Designing a minibinder against an ArsR family regulator

The target is a bacterial transcriptional regulator of the ArsR family.

Target sequence: MFDYHKTMETVELAKIFKALSNEQRLNLFKMLYQWNSEAEGEEYVCYDGVDRCFTKACCSLPLSRSTVSHHFKELQNAGLITVTRSGQCFCCKINQDAVQAIRDFLKAL

The binder is a helical miniprotein of 68 residues.

Starting design: SEETEKLAKEAGKIAKKMLKEIENEEGINDEIGEIDLILVMLLGAVAALATGSKEAKKLFKRAKKKLS

The site on the target is largely helical. It combines hydrophobic residues, including F17, L20, L26, Y33, F105 and L106, with charged ones such as E23, K30 and R103. Every replacement below is made in the binder, starting from the best design so far. All structures and binding changes are computed predictions, not measurements.

1. Q: In the binder's second helix, L42 rests against target I102, F105 and L106, while A45 grazes target L106 and L109. Is the L42M, A45S mutant worse at binding than the starting design? A: Yes, it is predicted to be far worse, and it cannot be placed reliably on the target. Flexible methionine may fit this hydrophobic patch poorly, or serine may be too polar for it; the pair does not tell us which.

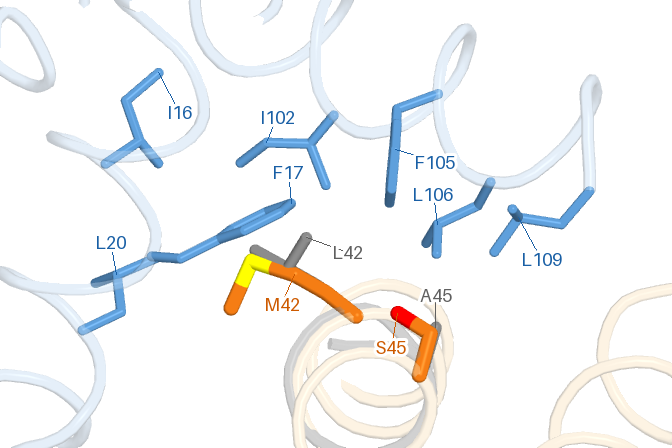
L42M and A45S near target I102, F105, L106 and L109, with old side chains in gray, new ones in orange and target residues in blue. Dashes in these pictures mark polar contacts in a single prediction; the text counts only contacts that most of the models share.

2. Q: Binder I35, in the second helix, lies against target Y33. Up, down or flat: binding after I35E? A: Sharply down, by prediction, with no dependable bound arrangement. A charged carboxylate is probably a poor substitute for a hydrocarbon surface against the tyrosine ring.

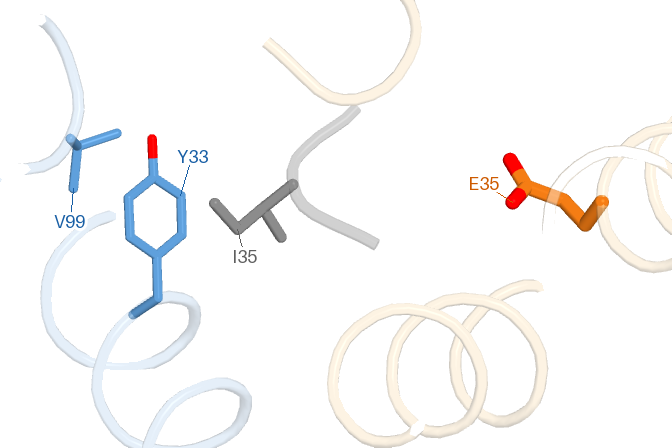
I35E near target Y33 and V99, with the mutant laid onto the earlier design's pose.

3. Q: In the binder's first helix, L7 touches target K18 and S21, and I14 touches target S21, N22 and E23. Does the binder hold the target better with L7T and I14T? A: No, predicted binding is much worse, and the binder's position becomes uncertain. Two smaller, more polar side chains likely cover less of the target, though their separate effects are unknown here.

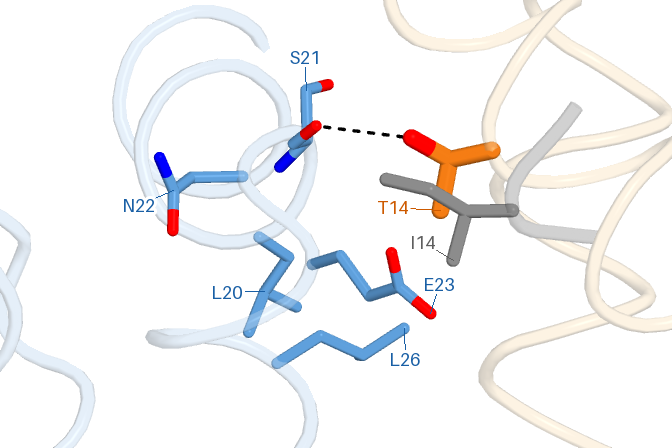
I14T beside target S21, N22 and E23.

4. Q: Binder A11 in the first helix and V46 in the second both meet target F17. Are A11L and V46L worth making? A: Probably not; binding is predicted to fall steeply, and no convincing complex emerges. Enlarging two side chains around the same ring may crowd it, although either replacement could be responsible.

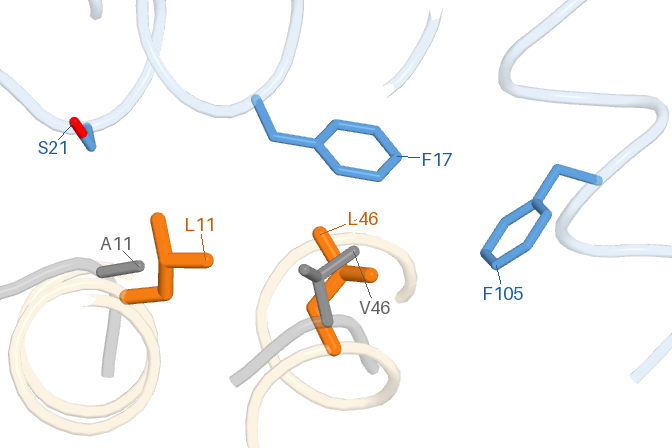
A11L and V46L with target F17, S21 and F105.

5. Q: In the binder's second helix, I32 contacts target Q34, and L43 contacts target F17 and L20. Is I32V with L43V positive, negative or null for affinity? A: Strongly negative, the prediction says, with no trustworthy docking. Each valine removes a carbon, so one or both may fall short of the target. Valine also favors a helix less than leucine does.

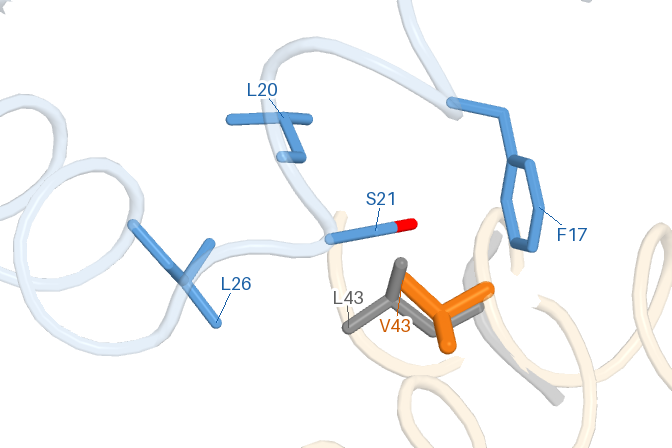
L43V near target F17 and L20.

6. Q: Binder L49, in the second helix, makes no lasting contact with the target. How does L49M rate as a modification? A: Most likely beneficial: predicted binding improves, and this becomes the best design so far. M49 reaches target F105, and binder V46 gains a contact with target L13. Methionine's longer, flexible chain plausibly spans a gap to the aromatic ring that leucine cannot.

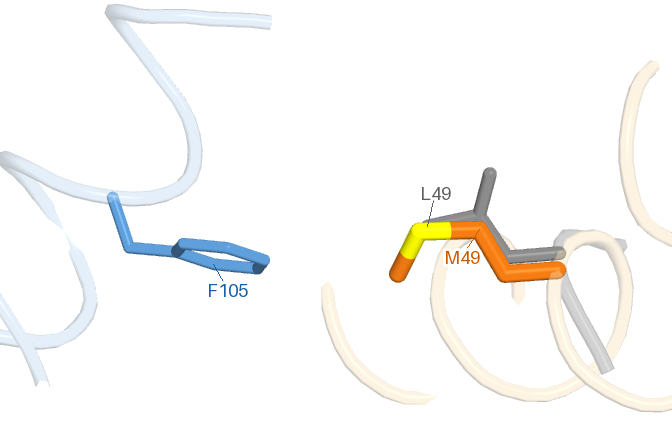
L49M beside target F105.

7. Q: Binder K64, in the third helix, hydrogen bonds to the backbone of target L109. Is the K64M mutant worse at binding than the best design so far? A: Yes, far worse in the prediction. M64 has no persistent partner, and binder L42 and V46 lose touch with target L106 and L13, respectively. Methionine lacks lysine's amino group, so the lost hydrogen bond is the likely cause.

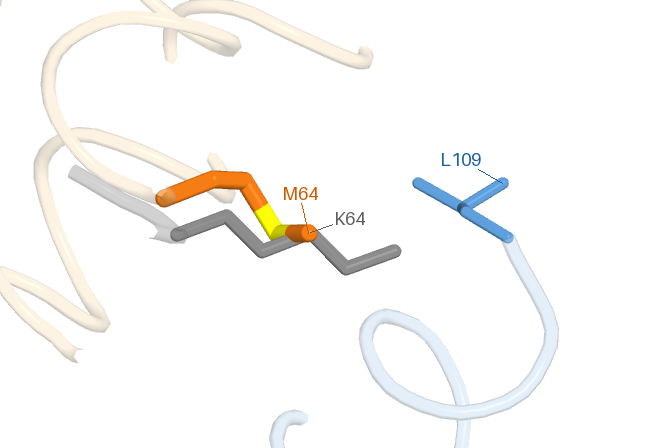
K64M near target L109.

8. Q: Binder L42 sits against target I102, F105 and L106. Up, down or flat: binding after L42V? A: Down, by a large predicted margin. V42 meets target F17 instead. Binder A11 and L43 both lose F17, and L43 trades target L20 for S21, while binder L39 picks up L20. The shorter side chain seems unable to fill leucine's space, rearranging the contacts around it.

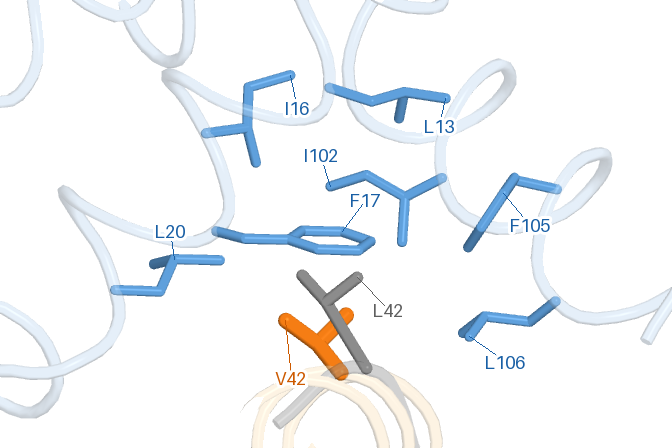
L42V among target F17, I102, F105 and L106.

9. Q: In the binder's second helix, E34 forms a salt bridge with target R103, and L39 touches target L26, F29 and K30. Does the binder do better with E34K and L39F? A: No, it is expected to bind far worse. The salt bridge disappears, and binder V46 loses target L13, although F39 keeps leucine's partners and adds target L20. Placing a positive charge near arginine could be the problem, as could the bulkier ring.

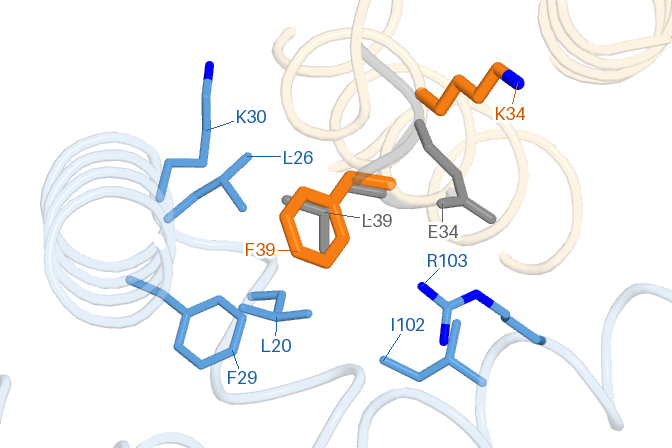
E34K and L39F with target L20, L26, F29, K30 and R103.

10. Q: Binder L43 nestles against target F17 and L20. Is L43E worth making? A: Probably not; a large loss of binding is predicted, and the model finds no reliable placement. Burying a negative charge against two hydrophobic side chains is likely to be costly.

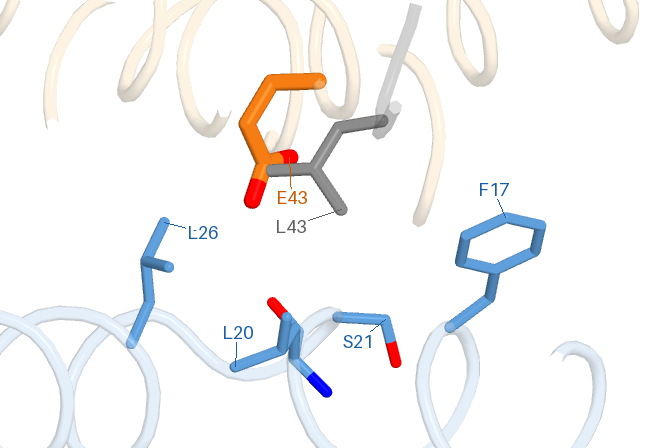
L43E near target F17 and L20.

11. Q: Binder F60, in the third helix, leans on target L109. Is F60Y positive, negative or null for affinity? A: Most likely null; predicted binding is about the same, and F60 stays. Y60 still touches L109, presumably because the ring is preserved. Elsewhere, binder V46 trades target L13 for F105, binder L42 loses target L106, and a salt bridge from binder E3 to target K18 drops out, all with little apparent net effect.

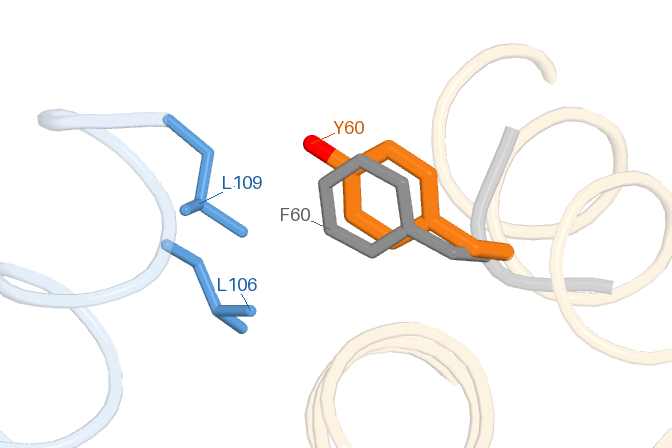
F60Y beside target L106 and L109.

12. Q: In the binder's second helix, I35 contacts target Y33, and A47 only brushes target F17. How does I35L with A47G rate as a modification? A: Beneficial, according to the prediction, and both replacements join L49M in the best design so far. L35 keeps Y33, G47 still just brushes F17, and binder E31 now touches Y33 too. The salt bridge from binder E3 to target K18 goes, as does binder L42's close contact with target L106. Leucine may seat the helix better beside Y33, or glycine may leave room near F17; neither can be credited alone.

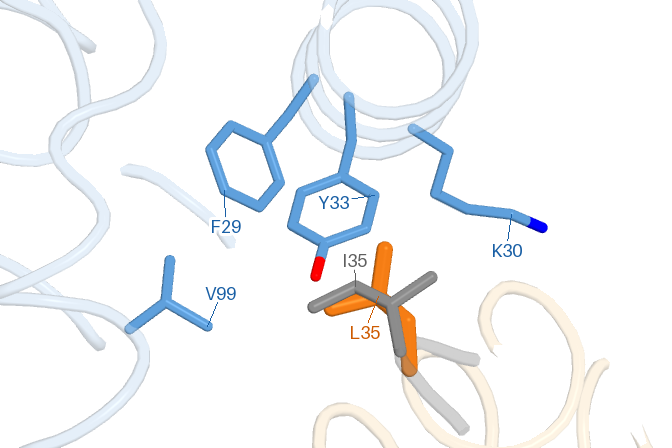
I35L beside target F29, K30 and Y33.

13. Q: Binder L43 contacts both target F17 and L20. Is the L43A mutant worse at binding than the best design so far? A: Yes, much worse by prediction. A43 keeps F17 but loses L20. Binder I14 loses target N22 and E23, and binder E31 loses target Y33, while binder L7, L35 and L42 find new contacts. As with valine and glutamate, the likely trouble is the absence of a full-sized hydrophobic side chain.

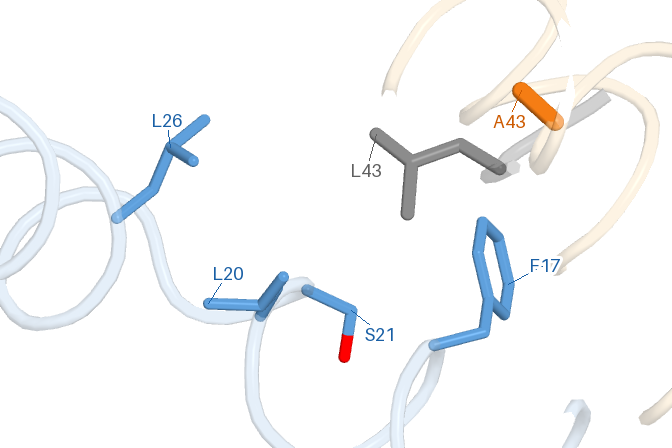
L43A near target F17 and L20.

14. Q: Binder I14 lies across target S21, N22 and E23. Up, down or flat: binding after I14T alone? A: Down; predicted binding is plainly weaker. T14 retains only E23. Binder A11 gains target S21, while binder L7 loses target K18. Isoleucine's larger surface appears useful even against polar residues, so I14T may have contributed to the earlier drop with L7T.

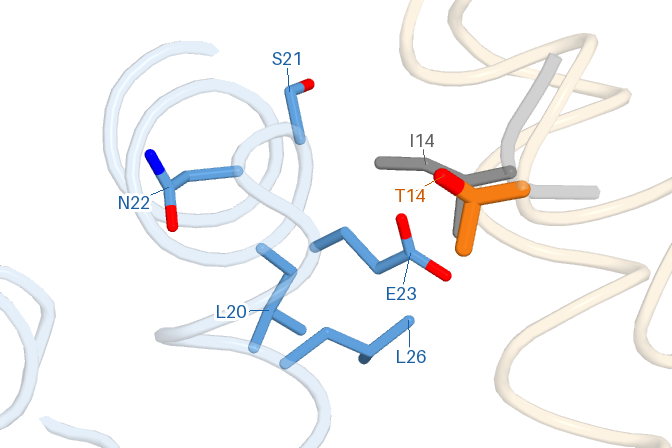
I14T with target S21, N22 and E23.

15. Q: Binder G27 sits in a loop, with no regular target partner. Does the binder hold the target better with G27I? A: No, predicted binding is about the same, and G27 stays. I27 finds no partner either, so the added hydrophobic surface probably contributes nothing to the interface.

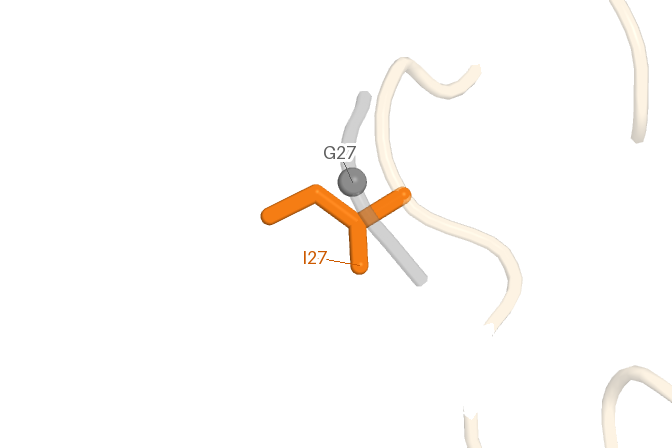
G27I, with no target residue close enough to be drawn.

16. Q: Binder L42 now only lightly touches target L13, I16, F17, L20, I102 and L106. Is L42M on its own worth making? A: Probably not; binding is predicted to fall sharply. M42 presses on target F17, L20 and L106, but binder A11 loses F17 and binder L43 loses both F17 and L20. Binder L7 and L43 gain target S21. Much as with valine, the new side chain seems to displace its neighbors from F17, suggesting that leucine's particular shape matters.

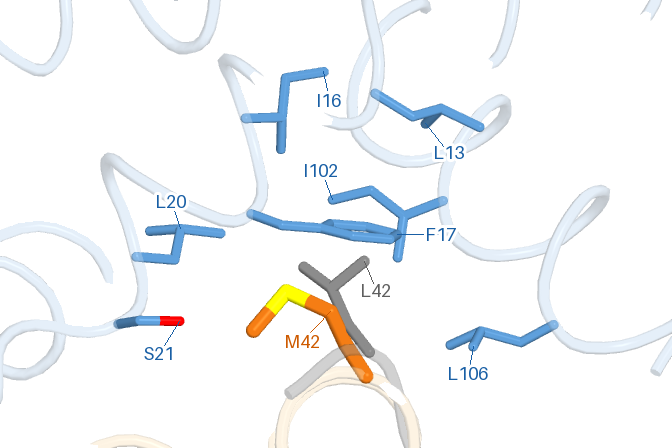
L42M among target F17, L20 and L106.

The best design overall comes from mutant 12 and carries I35L, A47G and L49M. It is predicted to bind far better than the starting design, with a confidently modelled interface.

Final design: SEETEKLAKEAGKIAKKMLKEIENEEGINDEIGELDLILVMLLGAVGAMATGSKEAKKLFKRAKKKLS

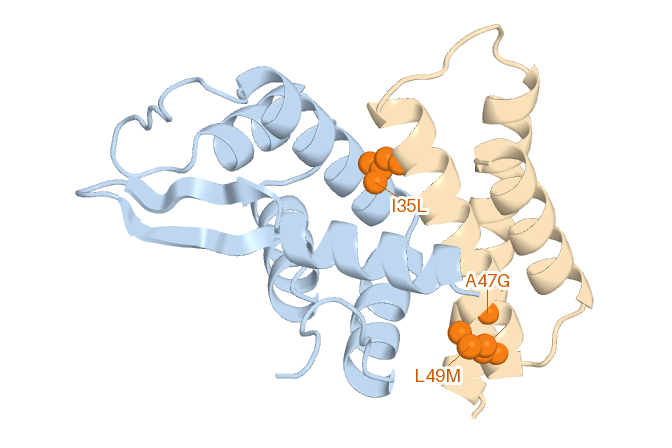
The final complex, with the target in pale blue, the binder in pale orange and side chains that differ from the start as orange spheres.

What does this target want from a binder? The predictions favor a closely fitted hydrophobic center: leucine at binder position 43 against target F17 and L20, leucine beside it at 42, and methionine at 49 to reach target F105. Small side chains at binder 11 and 46 appear to suit target F17, though they are tested only together. Farther out, the predictions favor isoleucine at binder 14 across target S21 to E23, and leucine at binder 35 against target Y33, a gain seen only alongside G47. Either phenylalanine or tyrosine serves at binder 60.

Polar contacts complete the modelled interface. Binder K64 hydrogen bonds to the backbone of target L109 and appears important. Binder E31 hydrogen bonds to target Y33, and binder K17, E34 and D36 form salt bridges with target E23, K107 and K30, respectively, though none of these is tested alone.

The predictions argue against glutamate at binder 35 or 43, smaller side chains at 14, 42 or 43, methionine at 42 or 64, and the pairing of E34K with L39F. A new contact is no guarantee of a predicted gain, especially when it comes at the expense of those already around target F17 and L20.